Designing a minibinder for a serine O-acetyltransferase

The target is serine O-acetyltransferase from Micrococcaceae, possibly a single domain of it: MNPSRLWLMSSRAFRKGHILQAKVLKLLNYLVFRCILPYECELIGGVVLWHRGLGTVIHPAIKIGNNVQIAHAVTIAGSGKGQSEIGNDVIVAAHAVIIPKNRAPFRIGDRAVIGAGAVIVGDVPPDAVMIGNPARNVNDLDASSPHLTPPI

The starting minibinder is: HDDDDDDDEEFLEVVEILLEFAASGGGPSPLFTEVAYALAEVLRRSNSKKNKKLAAAVLEAVERARQQQ

In silico complex, binder last:
């Protein structure tokens, strides 16, 4: 069973103007896997959904790059004022929340790792490892900071 | 290589997901019934013999679920 495949199919159907098909596929994901994965999202590649995307909710105005991994119970909010972006090779761990800053679209930079339970407000630079609530970049911690392993 | 062939394989996967959900005790619900009828309509609109068989299988699953209420 693969909710990310249903999501990609729904996005493709939407781009082709097959609106009923796109809606059915989105609702099937909700019915079977209990995730909200909008067909309006711009998916550059397939998204790996860990734990079948259980409890993951994503805003429709999100563009997602290649080789992105999103765990369960993730929330990706939208700005209402434009498309936000998840870069390539990003990992979003379980229970992470990504929120716009000042209602502006955000960008999560390529290869960023969003730690489990992290609360992101606004942009994340490429290669960042973000932890905590509010989230901080591990790369900005001083030399005495604990050694951290990216959550998966 | 035709887009029609790719669509047929994808519809089979979609139907299998729905039918497995029903068989694993997904049970009758208004949401299941709504999704199933809408999927059957999508399949019927494709006007392929394979997809008409899939639509019939989906509708049979709805009827089976209703009889278990």
């Amino acid at each position: 069973m693969n909710p990310s495949r249903l999501w990609l199919m729904s996005s493709r159907a939407f781009r082709k103007g097959h609106i009923l098909q796109a809606k059915v596929l989105k609702l099937l994901n909700y019915l079977v896997f209990r995730c909200i994965l909008p067909y309006e999202c711009e998916l550059i590649g397939g998204v790996v959904l860990w734990h079948r995307g259980l409890g993951t909710v994503i805003h429709p105005a999100i563009k997602i790059g290649n080789n992105v991994q999103i765990a369960h119970a993730v929330t990706i909010a939208g700005s209402g004022k434009g498309q936000s972006e998840i870069g390539n090779d990003v990992i979003v761990a379980a229970h992470a929340v990504i929120i716009p800053k000042n209602r502006a679209p955000f960008r999560i930079g390529d290869r960023a790792v969003i730690g489990a339970g992290a609360v992101i407000v606004g942009d994340v630079p490429p290669d960042a490892v973000m932890i905590g609530n509010p989230a901080r970049n591990v790369n900005d911690l001083d030399a005495s900071s604990p050694h951290l392993t990216p959550p998966i | 290589h035709d887009d029609d062939d790719d669509d047929d394989e994808e519809f089979l996967e979609v139907v299998e997901i729905l039918l497995e959900f029903a068989a694993s005790g997904g049970g009758p619900s208004p949401l299941f019934t709504e999704v199933a009828y809408a999927l059957a309509e999508v399949l019927r609109r494709s006007n392929s013999k394979k997809n008409k068989k899939l639509a019939a299988a989906v509708l049979e699953a709805v009827e089976r679920a209703r009889q278990q209420q």

All structures and outcomes here are computational predictions, and none has been tested in the laboratory.

What does Glu10→Ile do to the binder? Each trial is compared with the parent, the best design so far, which here is the starting sequence. Glu10, in the binder's first helix, forms salt bridges with the target's Arg5 and Arg12 and rests against its Met9. Computed binding goes down sharply, and the replacement is dropped. The model cannot place the variant reliably. Isoleucine cannot pair with arginine, so the loss of charge is a likely cause.

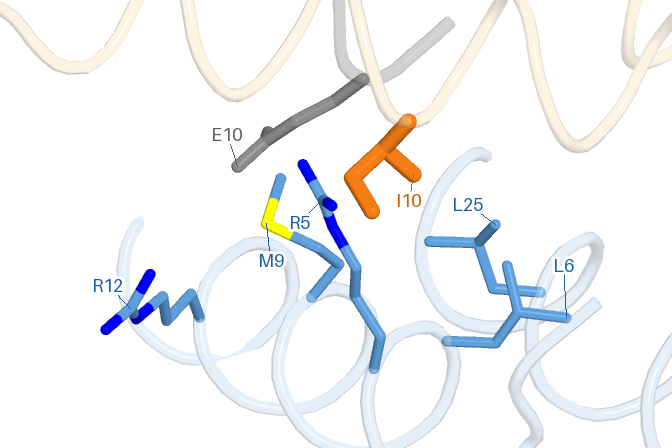
Glu10→Ile near the target's Arg5, Met9 and Arg12, with the old side chain in gray, the new one in orange and target residues in blue. In every panel, a dashed line is a polar contact in that particular model; the description keeps to bonds found in a majority of the models.

How do Glu10→Gly and Leu39→Ile fare together? Glu10 pairs with those same arginines, while Leu39, in the second helix, lies against the target's Val24. The pair is computed to be highly unfavorable and is discarded. No dependable binding arrangement emerges. Glycine removes the charge and may loosen the helix, though the isoleucine could also contribute.

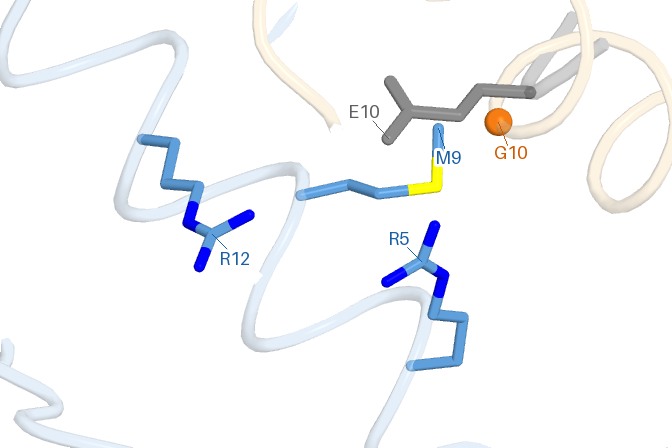
Glu10→Gly with the target's Arg5, Met9 and Arg12.

What about Phe21→Tyr with Val42→Leu? Phe21, in the first helix, meets the target's Leu31 and Val32, and Val42, in the second, meets its Leu20 and Gln21. The predicted effect is roughly neutral, so the parent stays. Both new side chains keep the old partners, although the binder's Val14 loses touch with the target's Met9. Either both replacements matter little here or their effects cancel.

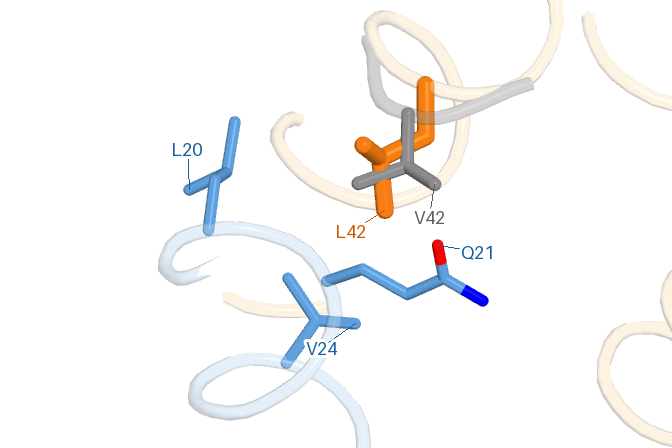
Val42→Leu beside the target's Leu20, Gln21 and Val24.

What happens when Phe21→Tyr comes with Ile17→Val? Ile17, in the first helix, sits against the target's Leu6, Leu28 and Val32, and Phe21 covers its Leu31 and Val32. This variant outperforms the parent in silico, and both replacements are carried forward. Val17 keeps the target's Leu28 and Val32 but trades Leu6 for Met1, while Tyr21 retains the ring's contacts. A shorter side chain may let the helix settle better on this hydrophobic patch, but neither replacement is tested alone, so neither can claim the gain.

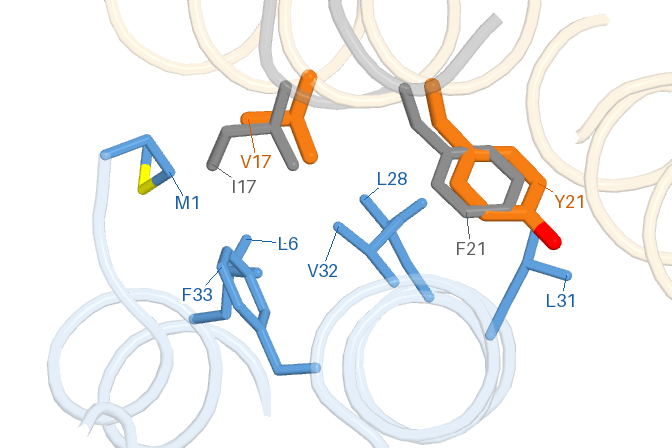
Ile17→Val and Phe21→Tyr among the target's Met1, Leu6, Leu28, Leu31, Val32 and Phe33.

How does the design respond to Val42→Tyr? The valine touches the target's Leu20 and Gln21. The variant is far inferior by the score and is set aside. Its position on the target is uncertain, leaving no contacts to interpret. A large aromatic ring may be too much for a site that holds a compact valine.

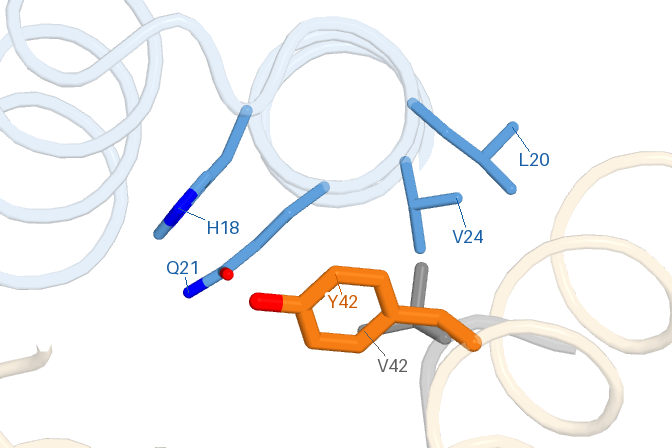
Val42→Tyr, overlaid on the parent's pose, near the target's His18, Leu20, Gln21 and Val24.

What comes of Val14→Met and Glu41→Leu? Val14, in the first helix, nestles against the target's Met9 and Leu25, and Glu41, in the second, leans on its Leu20. The predicted effect is strongly negative, and neither is kept. The model finds no convincing way to dock the variant. Methionine might crowd the space that valine fills, or leucine might remove a useful surface charge; the trial cannot separate these explanations.

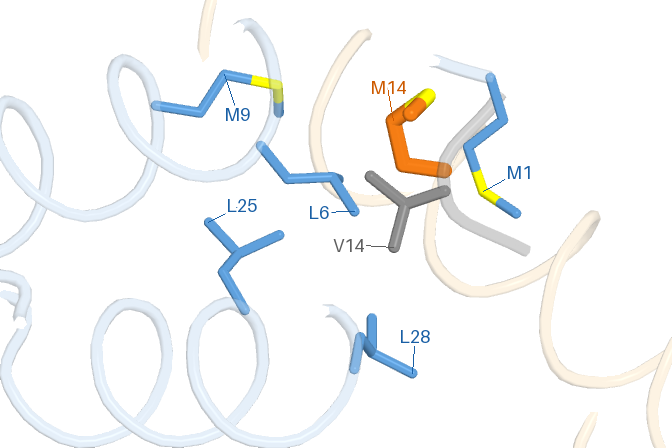
Val14→Met with the target's Met1, Leu6, Met9, Leu25 and Leu28.

What if Tyr21→Val is paired with Leu31→Thr? Tyr21 contacts the target's Leu31 and Val32, while the binder's own Leu31, in the second helix, contacts the target's Tyr30 and Leu31. The pair underperforms badly in silico, leaving the parent in place. No reliable complex is predicted. Both replacements shrink side chains around the target's Leu31, and threonine adds polarity, so together they probably leave this hydrophobic patch poorly covered.

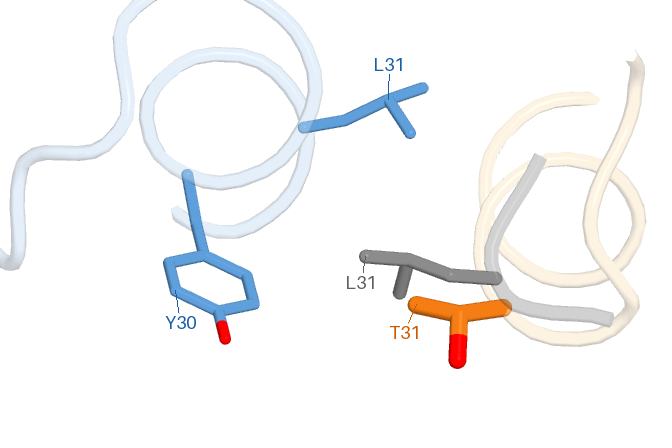
The binder's Leu31→Thr, superposed on the parent's pose, with the target's Tyr30 and Leu31.

What is the effect of Ala38→Gly? This second-helix alanine only grazes the target's Leu20 and Val24. Computed binding goes up, and Gly38 joins the parent. The glycine still makes only glancing contact, but one turn away the binder's Glu34 gains a salt bridge with the target's Lys23 and a contact with its Leu27. Glycine usually costs a helix some stability, yet here removing a methyl group may let the helix sit closer to the target.

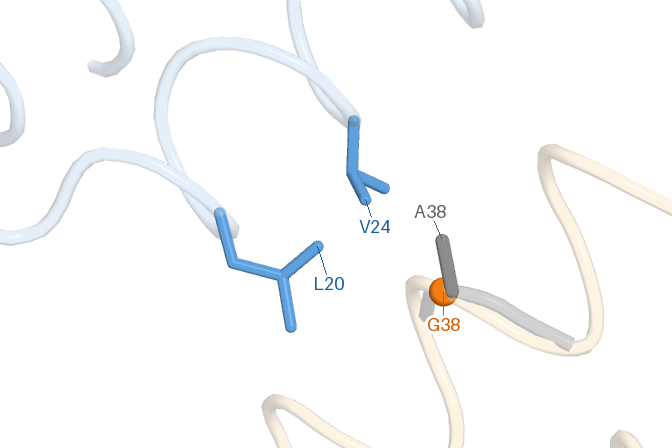
Ala38→Gly facing the target's Leu20 and Val24.

Does Phe11→Leu make a difference? Phe11, in the first helix, lies against the target's Gln21. The variant is about level with the parent by the score and is not adopted. Leucine hardly reaches the glutamine, which suggests that the ring's contact contributes little.

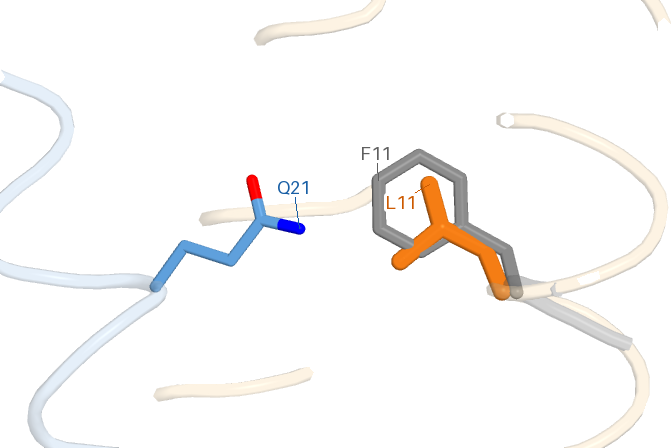
Phe11→Leu beside the target's Gln21.

And Asp3→Glu? Asp3 lies in the binder's acidic N-terminal tail and has no lasting contact with the target. Computed binding is essentially unchanged, so Asp3 stays. Glutamate finds no steady partner either, as might be expected when the same charge is kept away from the interface.

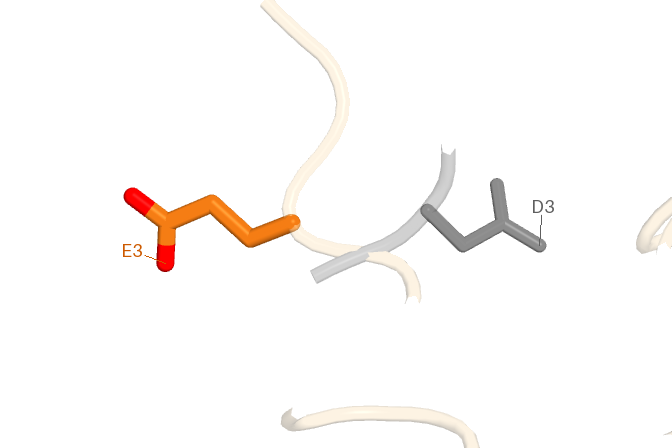
Asp3→Glu, with no target residue near enough to be drawn.

Where do Gly25→Asn and Val42→Leu lead? Gly25, in the loop between the first two helices, makes no regular contact with the target, whereas Val42 rests on its Leu20 and Gln21. The combination is computed to be very unfavorable and is left behind. The model cannot settle on a placement. Asparagine could disturb the turn, or leucine could fit poorly now that the parent carries Val17 and Gly38.

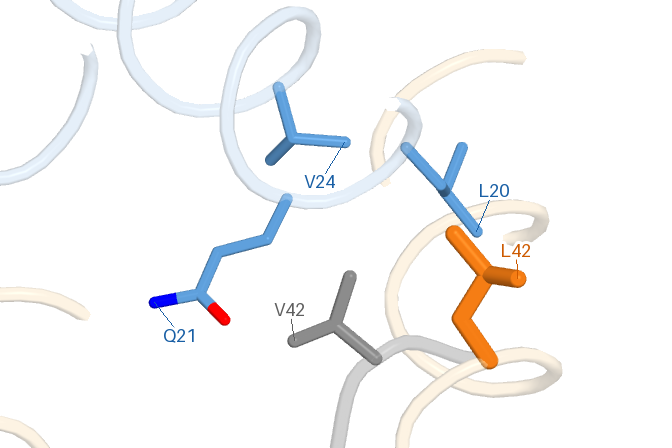
Val42→Leu, laid over the parent's pose, with the target's Leu20, Gln21 and Val24.

How do Val17→Tyr and Leu31→Ile perform? In this parent, Val17 is surrounded by the target's Met1, Leu28, Val32 and Phe33, and the binder's Leu31 touches the target's Tyr30 and Leu31. Computed binding goes down steeply, and the parent is retained. Ile31 keeps the same partners, but Tyr17 loses the target's Leu28. Elsewhere, the binder's Val14, Leu18 and Val35 part from the target's Met9, Leu28 and Leu31, respectively. The bulky tyrosine may prop the helices away from the surface, though a role for isoleucine cannot be excluded.

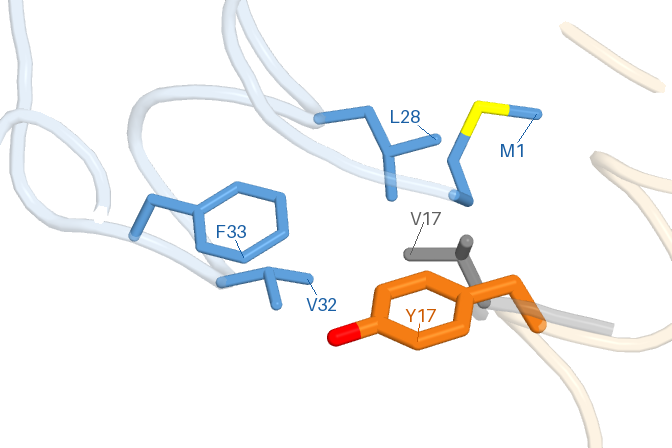
Val17→Tyr among the target's Met1, Leu28, Val32 and Phe33.

What follows from Leu18→Asn with Leu39→Val? Leu18, in the first helix, contacts the target's Leu28, and Leu39 contacts its Val24. By the score the result is much inferior, and both leucines remain. The predicted complex is too uncertain to read. Asparagine brings a polar group to a hydrophobic partner, while valine is shorter than leucine and less suited to a helix, so either could be responsible.

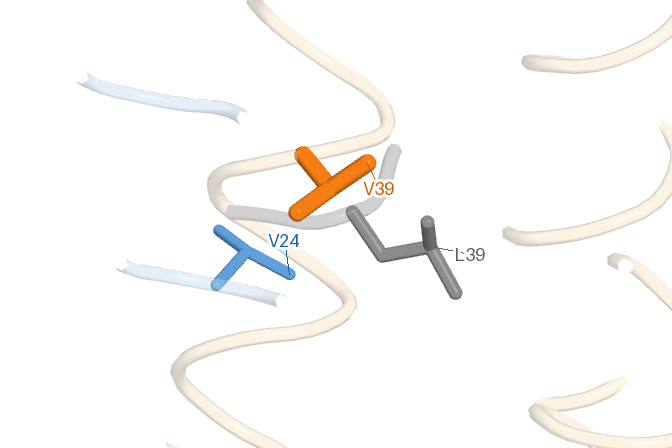
Leu39→Val, overlaid on the parent's pose, opposite the target's Val24.

What does Leu31→Ala do alongside Val42→Leu? The binder's Leu31 lies on the target's Tyr30 and Leu31, and Val42 on its Leu20 and Gln21. The predicted effect is heavily negative, and the pair is not kept. Ala31 leaves the target's Tyr30 and merely brushes its Leu31, while Leu42 adds Val24 to the old partners. The binder also loses Phe11's contact with Gln21, Val14's with Met9 and Glu34's salt bridge with Lys23. Less bulk at one end of the helix and more at the other may tilt the binder.

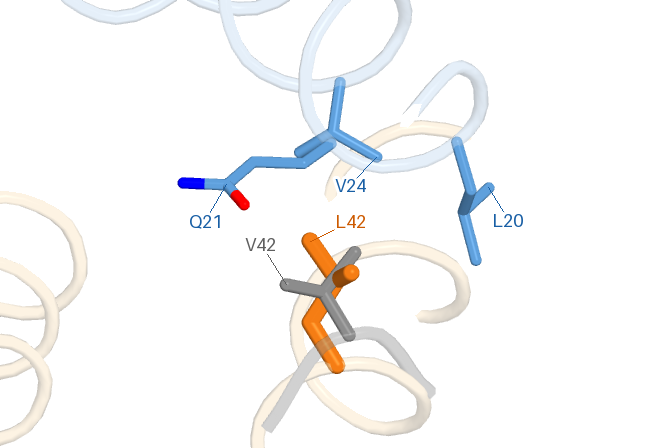
Val42→Leu next to the target's Leu20, Gln21 and Val24.

How does the binder take Glu10→Met and Phe11→Tyr? Glu10 now pairs with the target's Arg5 and touches its Met9, and Phe11 meets its Gln21. The variant underperforms the parent in silico and is passed over. Met10 preserves the contact with the target's Met9 but cannot form the salt bridge, and Tyr11 only skims Gln21. The missing charge is the likelier cause, since every uncharged residue tried at position 10 accompanies a decline, although tyrosine may share in it.

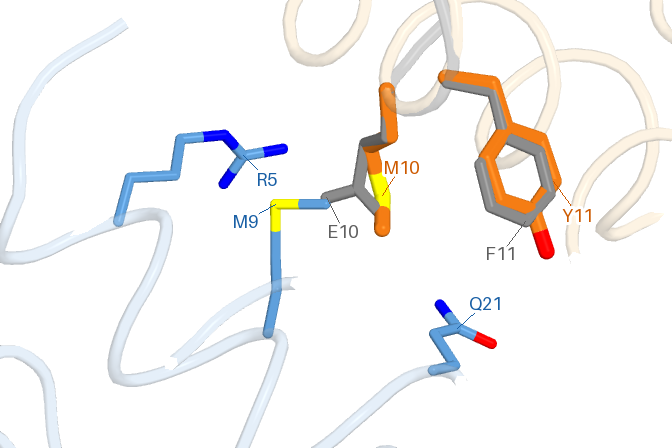
Glu10→Met and Phe11→Tyr with the target's Arg5, Met9 and Gln21.

What does Asn47→Asp change? Asn47 sits in a loop after the second helix, without a stable partner on the target. The replacement is computed to be about neutral and is not taken up. Aspartate also stays clear of the target, so its added charge probably has little to act on.

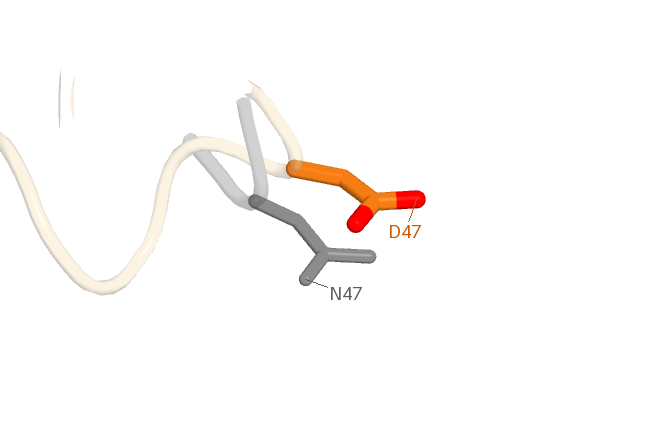
Asn47→Asp, with no target residue within drawing range.

What does Val42→Leu do by itself? The valine, as before, contacts the target's Leu20 and Gln21. Computed binding goes down by a wide margin, and Val42 stays. Leucine keeps both partners and reaches the target's Val24, but the binder's Leu39 loses that same residue and its Val14 loses the target's Met9. The longer side chain seems to gain a contact at the expense of the wider fit. It could by itself account for the declines when paired with Asn25 or Ala31. Its neutral showing with Phe21→Tyr, before Val17 and Gly38 arrived, suggests that the room available depends on the rest of the binder.

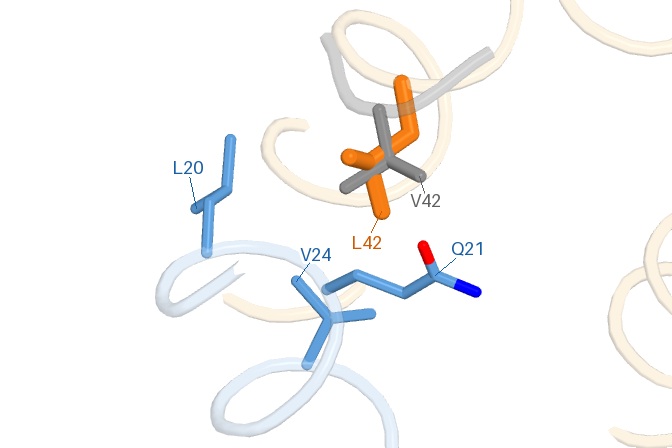
Val42→Leu against the target's Leu20, Gln21 and Val24.

The best design overall carries Ile17→Val, Phe21→Tyr and Ala38→Gly. It is far superior to the start by the score, and its interface is predicted with confidence.

Its sequence is: HDDDDDDDEEFLEVVEVLLEYAASGGGPSPLFTEVAYGLAEVLRRSNSKKNKKLAAAVLEAVERARQQQ

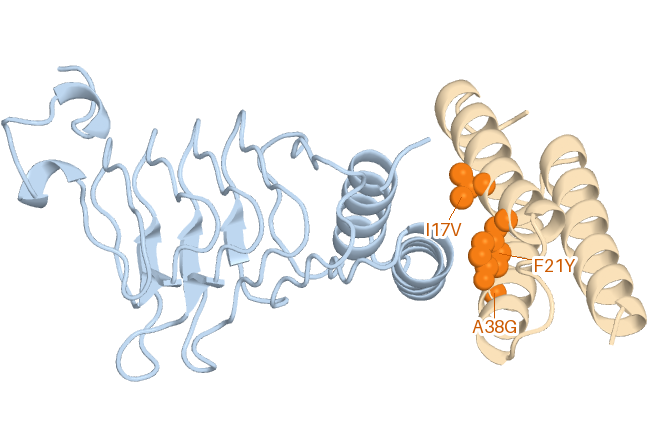
The whole final complex, with the target in pale blue, the binder in pale orange and side chains that differ from the start as orange spheres.

What, then, does this target want from a binder? The predictions favor two helices lying closely along its hydrophobic helical surface. On the first, compact valines at 14 and 17 cover the target's Met9, Leu25, Leu28 and Val32, with Leu18 also on Leu28 and an aromatic ring at 21 over its Leu31 and Val32. On the second, the binder's hydrophobic Leu31, Phe32, Val35 and Leu39 cover the target's Val24, Leu27, Leu28, Tyr30 and Leu31. Glycine is favored at 38, and valine at 42 against the target's Leu20 and Gln21. Acidic residues complete the interface, with Glu10 and Glu13 pairing with the target's Arg5 and Glu34 with its Lys23.

The predictions argue against removing the charge at 10 or enlarging 42 in this design. More tentatively, because the replacements came in pairs, they disfavor bulk at 14 or 17 and smaller or polar side chains in place of Leu18, Tyr21, Leu31 and Leu39. Leucine at 11 and conservative replacements at loop positions 3 and 47 make little computed difference.